# Recognition of a Microviridae nonstructural protein by a helical minibinder

Target, a nonstructural protein from unclassified Microviridae, or possibly one domain of it: MIYKIYSIFDAKVEAYLAPIFLRSHGEAIRSFEGAALDEKSQFHRNAEDYTLFHLGEFDDSTALFQMEMIPVPLAKAHEVLARQASAA

Starting binder, a minibinder of 85 residues: SRYRRELRRLRRRLEAGDLSDEELVRVMRRFVRVARAFFRATGKASRGVDRYLDRAERLVEKYADDPAKIYKLFRQLDAFVRINE

The two are predicted to dock like this:
């Protein structure tokens, strides 16, 4: 099975959060968007600081990683909020 | 802005895929340089952005003899640029 590896860059701390493993970009984006829309989350309160990235893959049959040459951005939290506001 | 227009021009050249190996490296170097200027001019520069672009520059040089890797790098770098446009 191939897991996809994601992280969220926190611009205030200048660091990527602990990586998470999910099955698809769609799952990762939906999870990140849900967090950004949750008024109690830091991704909502400080939305301009957070960007979701894809980092690579992990193959559980070989224990080997295949990493992107450079992290690939998928979404920014403040753009999620901006889209929600204009859709209303 | 002039930086946004130049990014669009360079992007079109890279997307067309008809560059010689030497032209490809030159155009990619310029794409990173203009992207950095764009982020500075629009108030989006940061240490995180600078580190990302520094890595992109190193990868252009590392893969200068590998056009397939340069085009892959372009697509990934352009995603970063577009999400901040």
């Amino acid at each position: 099975m191939i897991y996809k590896i994601y992280s969220i860059f926190d611009a205030k701390v200048e660091a990527y959060l602990a990586p998470i493993f999910l099955r698809s970009h769609g799952e990762a984006i939906r999870s990140f968007e849900g967090a950004a829309l949750d008024e109690k989350s830091q991704f909502h309160r400080n939305a301009e600081d957070y960007t979701l990235f894809h980092l690579g893959e992990f193959d559980d049959s070989t224990a080997l990683f295949q990493m992107e040459m450079i992290p690939v951005p998928l979404a920014k939290a403040h753009e999620v909020l901006a889209r929600q506001a204009s859709a209303a | 802005s002039r930086y946004r227009r130049e990014l669009r021009r360079l992007r079109r050249r890279l997307e067309a895929g008809d560059l010689s190996d030497e032209e490809l490296v030159r155009v990619m170097r310029r794409f990173v340089r203009v992207a950095r200027a764009f982020f500075r001019a629009t108030g989006k520069a940061s240490r995180g952005v600078d580190r990302y672009l520094d890595r992109a520059e190193r990868l252009v040089e590392k893969y200068a003899d590998d056009p397939a890797k340069i085009y892959k790098l372009f697509r990934q770098l352009d995603a970063f640029v577009r999400i901040n446009e």

The site centred on the target's residues 68 to 76, which ran from a loop (E68, M69, I70, P71) into a strand (V72, P73, A75, K76). This largely nonpolar stretch had a charged residue at each end, and the target's F53 and E14, both on strands, extended the surface. None of these binders was made or assayed, and every structure and binding effect described here is a prediction.

The binder met the site with its third and fourth helices. On helix 3, R47, G48 and R51 gathered around the target's E14, while Y52, R55, L59 and Y63 lined the target's loop, Y52 and R55 hydrogen bonding to its backbone. On helix 4, K72, Q76, A79, F80, I83 and N84 followed the target from E68 and M69 to K76. Each mutant was made from the best design so far, initially the starting binder, and compared with it.

1. The first mutant combined L to I at position 73 with I to L at position 83, both on helix 4. The binder's L73 had grazed the target's M69 and I70, and its I83 had rested against the target's P73, A75 and K76. The pair was predicted to bind worse and was dropped. No reliable bound structure emerged. Leucine and isoleucine differ only in where they branch, so shape probably mattered at one or both positions.

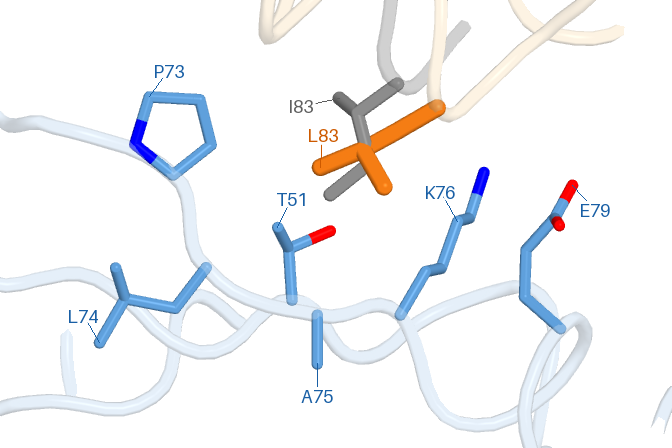
I to L at binder position 83 near the target's P73, A75 and K76, with the old side chain in gray, the new one in orange and target residues in blue. Throughout, dashed lines are the polar contacts of just the one model drawn; the description keeps to bonds found in a majority of the models.

2. R to P at position 47 was paired with F to H at position 80. The binder's R47 had lain against the target's E14, and F80 against the target's F53 and P73. This mutant was predicted to bind worse, and the model could not place it with confidence. Proline lacks a backbone NH and can disturb a helix, while histidine offers a smaller, more polar ring to a nonpolar patch. Either could have been responsible.

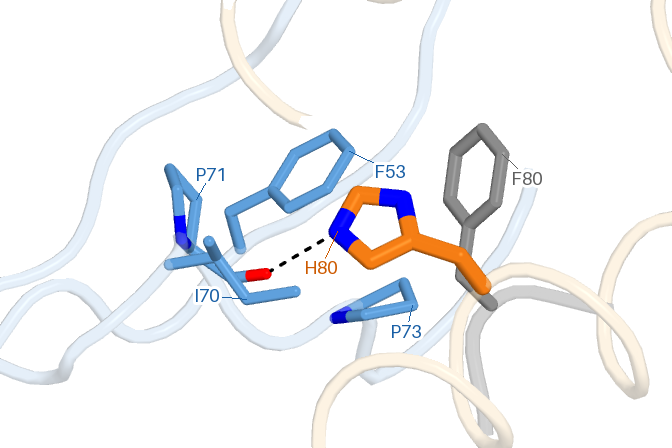
F to H at binder position 80, with the target's F53, I70, P71 and P73.

3. Two neighbours on helix 3 changed together, R to G at position 55 and A to S at position 56. R55 had hydrogen bonded to the backbone of the target's M69 and leaned on I70, which A56 only brushed. Predicted binding was worse, with no dependable arrangement of the complex. Glycine has no side chain to make either of the arginine's contacts and tends to loosen helices, a plausible cause, although the serine may have contributed.

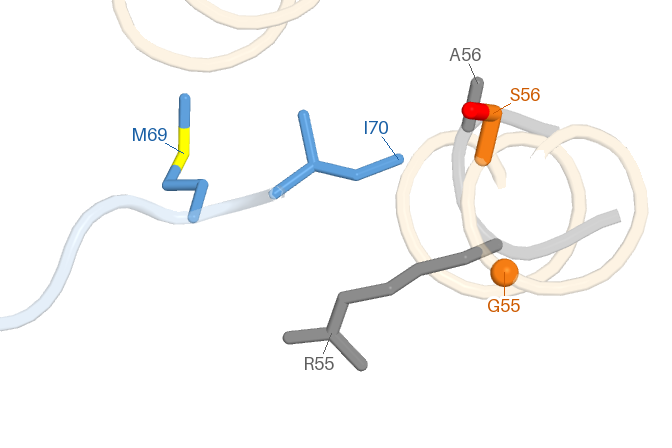
R to G at binder position 55 and A to S at position 56, with the target's M69 and I70.

4. Here the mutations were R to K at position 47, which had touched the target's E14, and I to M at position 83, which had covered the target's P73, A75 and K76. The mutant was predicted to bind about as well as the starting design, which remained the best so far. The binder's K47 formed a backbone hydrogen bond with E14, and M83 reached the same residues as isoleucine had. Elsewhere, the binder's R51 lost its salt bridge to E14 and its L59 came away from the target's I70. Lysine preserved the charge, and flexible methionine could presumably adapt to the space isoleucine had filled.

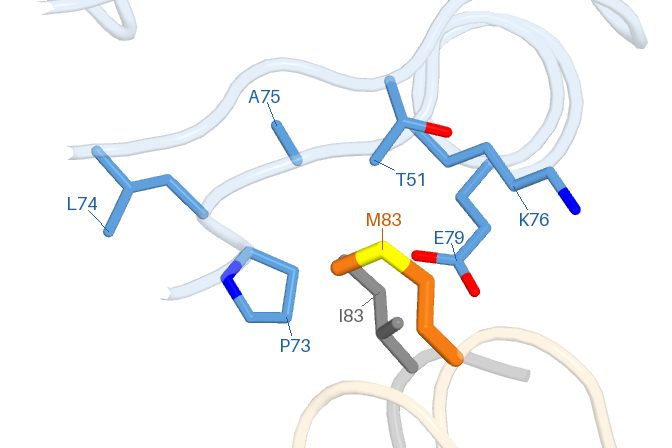
I to M at binder position 83, with the target's P73, A75 and K76 among the residues drawn.

5. R to F at position 51 came with N to G at position 84. The binder's R51 had made a salt bridge and a hydrogen bond with the target's E14, and N84 had hydrogen bonded to the target's K76. The mutant was predicted to bind worse and yielded no trustworthy complex. Neither new residue has a side chain able to make such bonds, so polar contacts may have been lost at both ends of the site.

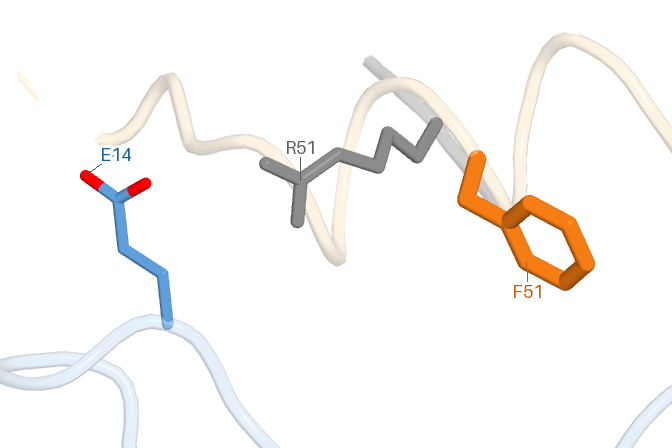
R to F at binder position 51, beside the target's E14.

6. This mutant carried R to Q at position 47, next to the target's E14, and I to F at position 83, over the target's P73, A75 and K76. It was expected to bind worse, and its placement on the target was uncertain. Glutamine removed a positive charge near an acidic residue, and phenylalanine put a rigid ring where an aliphatic chain had fitted. This mutant could not separate the two effects.

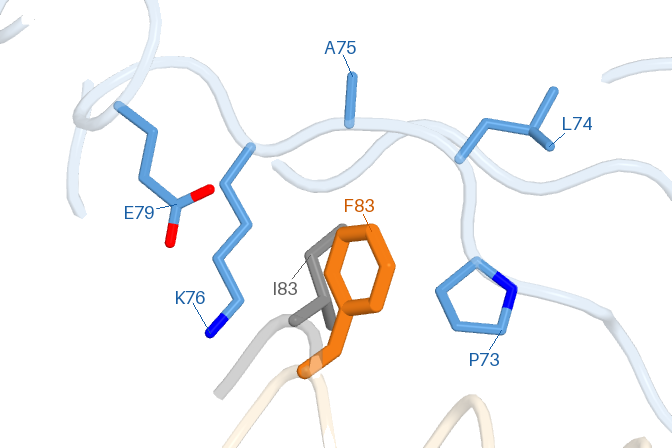
I to F at binder position 83, near the target's P73, A75, K76 and E79.

7. Two of the binder's aromatic residues were replaced, Y to G at position 63 and F to L at position 80. Y63 had contacted the target's M69, and F80 the target's F53 and P73. The prediction was for worse binding, without a credible bound structure. Rings offer broad surfaces to methionine, proline and other rings, and losing that surface at either position may have been costly.

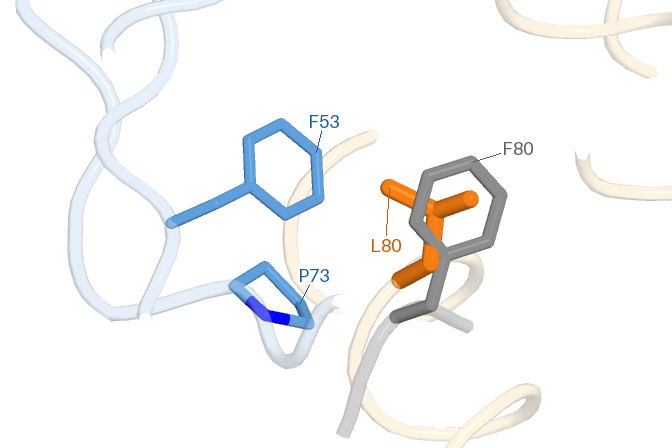
F to L at binder position 80, facing the target's F53 and P73.

8. R to D at position 55 was made alone, at the residue that had bonded to the backbone of the target's M69 and lain along I70. It was predicted to bind worse, and no convincing complex was found. Arginine's long stem can cover a nonpolar neighbour while its tip donates hydrogen bonds. Aspartate is poorly suited to both tasks, and its negative charge may also have been unwelcome near the target's E68.

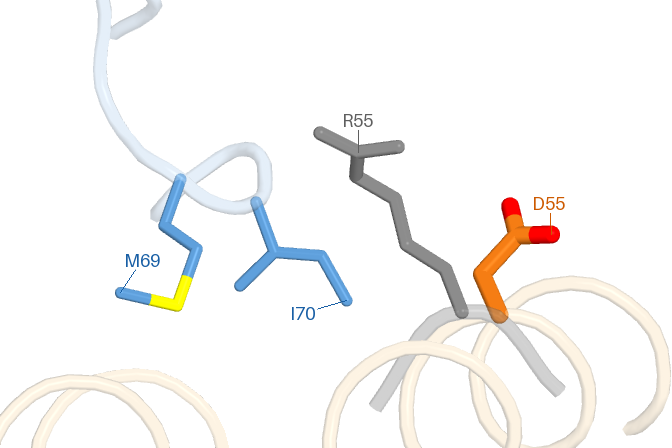
R to D at binder position 55, with the target's M69 and I70.

9. On helix 4, A to Y at position 79 accompanied N to D at position 84. The binder's A79 had sat against the target's P73, and N84 had bonded to the target's K76. Together they were predicted to bind worse, leaving the binding geometry unresolved. Aspartate might in principle pair with lysine, so crowding by the much larger tyrosine was a reasonable suspicion, though neither mutation was tried alone.

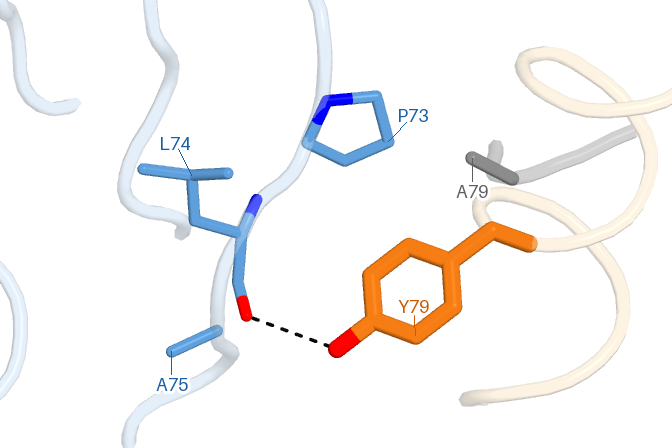
A to Y at binder position 79, with the target's P73, L74 and A75.

10. I to F at position 83 was next made by itself, again replacing the side chain that spanned the target's P73, A75 and K76. The single mutant was predicted to bind worse and could not be positioned reliably. Phenylalanine was therefore enough to do harm without the glutamine of mutant 6. Its ring was probably too bulky or too stiff for this part of the strand.

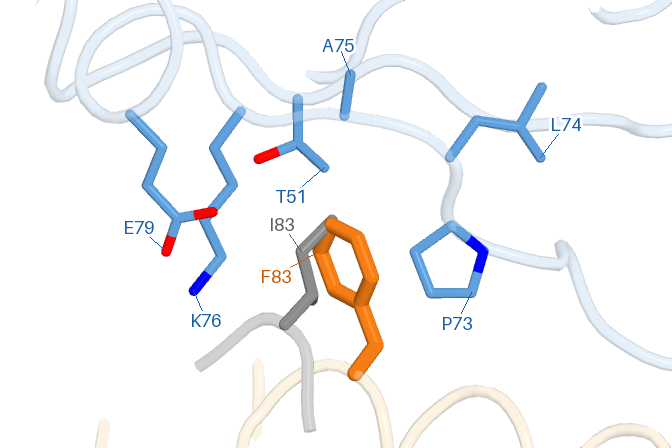
I to F alone at binder position 83, with the target's T51, P73, A75 and K76.

11. Y to F at position 63 removed the hydroxyl from the binder ring that touched the target's M69. Predicted binding was essentially unchanged, and the mutation was not retained. F63 still met M69, suggesting that the ring supplied the useful contact. As in mutant 4, the binder's R51 gave up its salt bridge to the target's E14 and L59 left the target's I70, with no evident penalty.

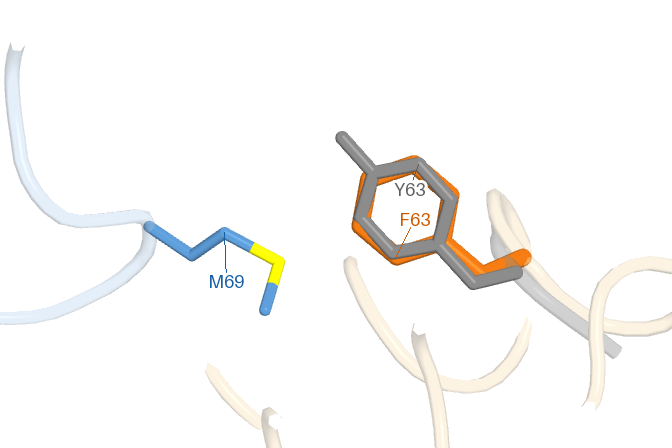
Y to F at binder position 63, beside the target's M69.

12. A to E at position 37, on helix 2, was combined with I to A at position 83. The binder's A37 had made no lasting contact with the target, whereas I83 had touched the target's P73, A75 and K76. The combination was predicted to bind worse, with no well-defined complex. Alanine was probably too short to cover the strand, but the glutamate could also have unsettled the binder's own fold.

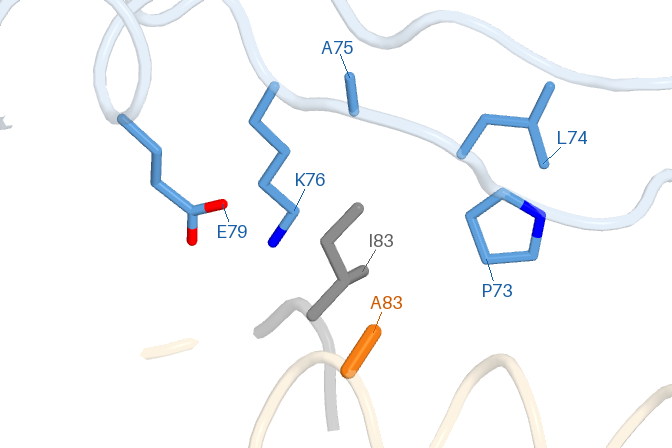
I to A at binder position 83, with the target's P73, A75 and K76.

13. A to M at position 56 lengthened a binder side chain that had only skimmed the target's I70. Worse binding was predicted, and the model settled on no firm arrangement. The light contact had perhaps concealed a tight space, in which a long side chain would crowd the target's loop or the neighbouring binder residues.

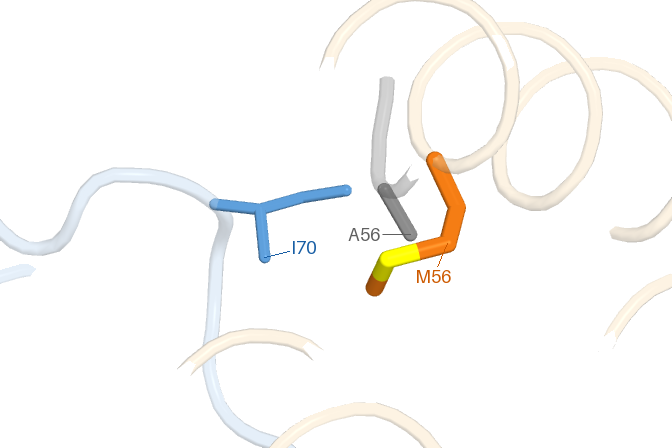
A to M at binder position 56, next to the target's I70.

14. F to Y at position 80 added a hydroxyl to the binder ring lying against the target's F53 and P73. This mutant was predicted to bind far better and became the best design so far. Y80 kept the same partners, and no hydrogen bond from its hydroxyl to the target appeared. The binder's R51 salt bridge and the contact of L59 with the target's I70 disappeared, as they had in the neutral mutants. The contacts did not explain the gain, though the hydroxyl may have helped seat the ring or suited a partly exposed edge.

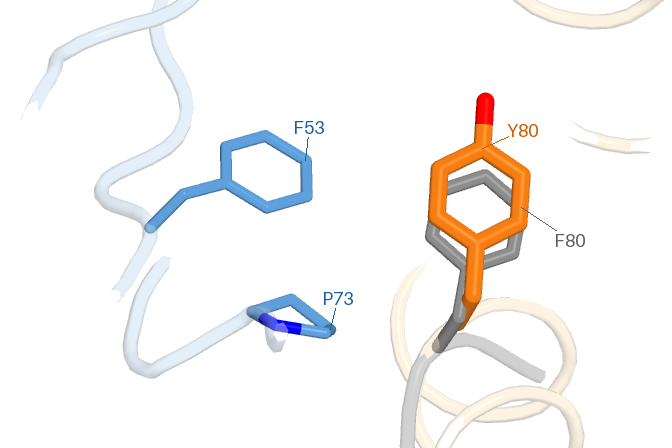
F to Y at binder position 80, with the target's F53 and P73.

15. In the Y80 design, L to H at position 73 was joined by I to T at position 83. The binder's L73 had been in slight contact with the target's M69 and I70, and I83 had lain across the target's P73, A75 and K76. The mutant was predicted to bind far worse and was discarded. H73 only grazed M69, and T83 retained K76 alone. The binder's Q76 also lost the target's I70, although L59 regained it. Both mutations put polar groups against nonpolar surface, and the thinner packing probably accounted for the decline.

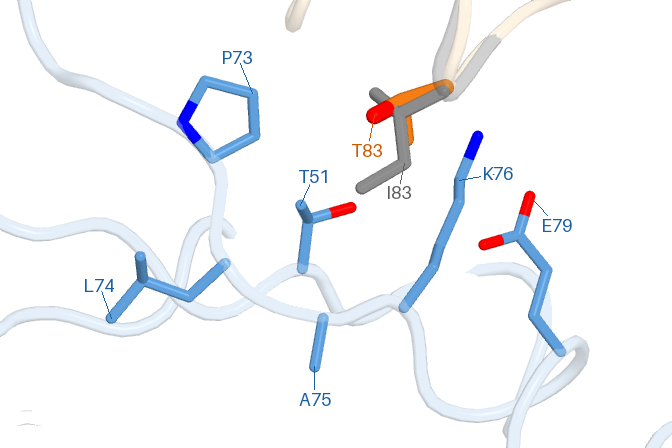
I to T at binder position 83, with the target's P73, A75, K76 and E79.

16. S to R at position 46, in a binder loop, was made with R to I at position 55. S46 had brushed the target's E14, and R55 had bonded to the backbone of the target's M69 while touching I70. The pair was predicted to bind worse than the Y80 design. R46 made only glancing contact with the target's A11 and E48, and I55 kept I70 but lost the hydrogen bond. Taken with mutants 3 and 8, this suggested that position 55 needed a donor as well as nonpolar surface, though R46 may have shared the blame.

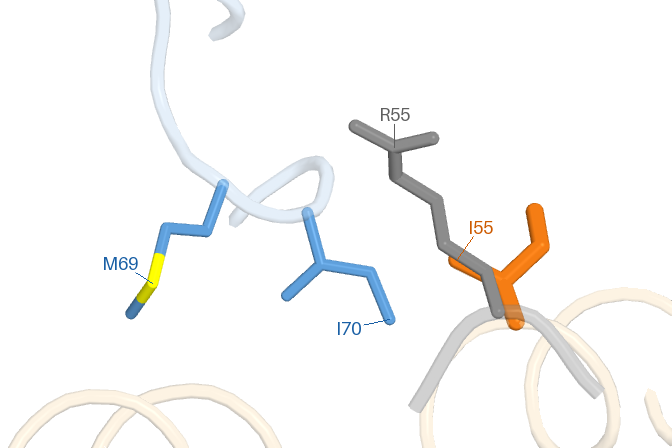
R to I at binder position 55, with the target's M69 and I70.

17. I to V at position 83 took one carbon from the binder side chain that reached the target's P73, A75 and K76. The result was predicted to bind far worse than the Y80 design. V83 held on to P73 but no longer reached A75 or K76. Valine shares isoleucine's branching and nonpolar character, so reach was the likely difference, consistent with the tolerance of methionine in mutant 4. Reach could not be the only requirement, since phenylalanine had also fared poorly.

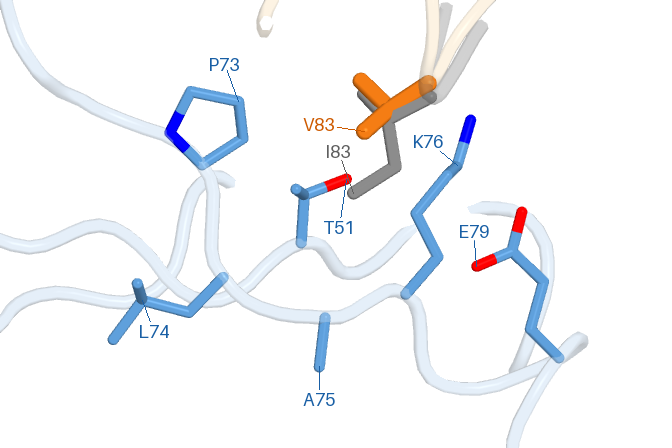
I to V at binder position 83, with the target's T51, P73, A75 and K76.

18. G to A at position 48 and L to A at position 59 were made together on helix 3. The binder's G48 had formed a backbone hydrogen bond with the target's E14, and L59 had touched the target's M69. The mutant was predicted to bind better than the Y80 design, and both mutations were kept. A48 preserved the hydrogen bond and nestled against the target's F9 and E14, while A59 had no persistent target contact. The binder's R55 gained a hydrogen bond to the backbone of the target's E68, A56 settled onto the target's I70, and L73 onto the target's M69. The methyl at 48 may have filled a gap and steadied the helix, and the smaller residue at 59 may have let the loop approach, but their contributions were not separated.

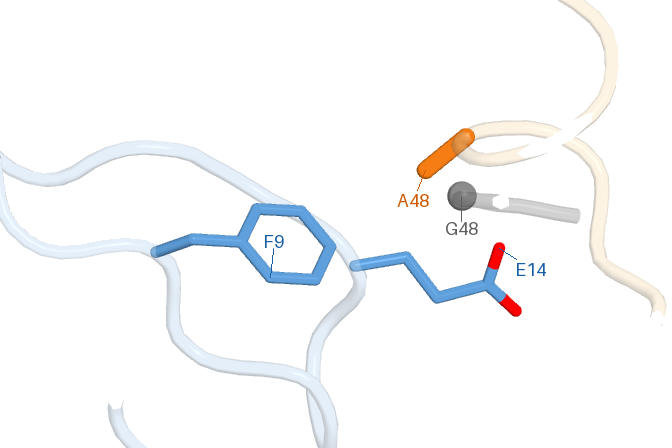
G to A at binder position 48, with the target's F9 and E14.

The best design overall was mutant 18, carrying G to A at position 48, L to A at position 59 and F to Y at position 80. It was predicted to bind far better than the starting design, and its interface was modelled with confidence.

Final binder: SRYRRELRRLRRRLEAGDLSDEELVRVMRRFVRVARAFFRATGKASRAVDRYLDRAERAVEKYADDPAKIYKLFRQLDAYVRINE

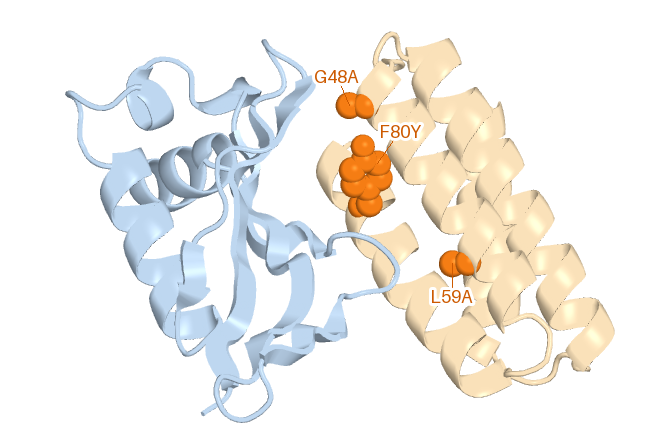
The final complex, with the target in pale blue, the binder in pale orange and the side chains that differ from the start as orange spheres.

For this target, the predictions favored close nonpolar packing along the loop and strand, secured by hydrogen bonds. The clearest preferences were for tyrosine at binder position 80, against the target's F53 and P73, and isoleucine at 83, across the target's P73, A75 and K76. Methionine at 83 was tolerated in a double mutant. Over the target's loop, they favored arginine at 55 to bond to the backbone, a small alanine at 56, and an aromatic ring at 63, where tyrosine and phenylalanine served about equally. Alanines at 48 and 59 were favored as a pair.

The final interface also relied on the binder's Y52, which bonded to the backbone of the target's P71, and on K72 and Q76, which engaged the target's E68. None of these was varied. The binder's R47, L73, A79 and N84 completed the contacts but had been changed only in double mutants, so their individual requirements remained uncertain. The predictions argued against short, polar or aromatic side chains at 83, bulk at 56 and possibly 79, and replacements at 55 that could not donate a side-chain hydrogen bond to the target's loop.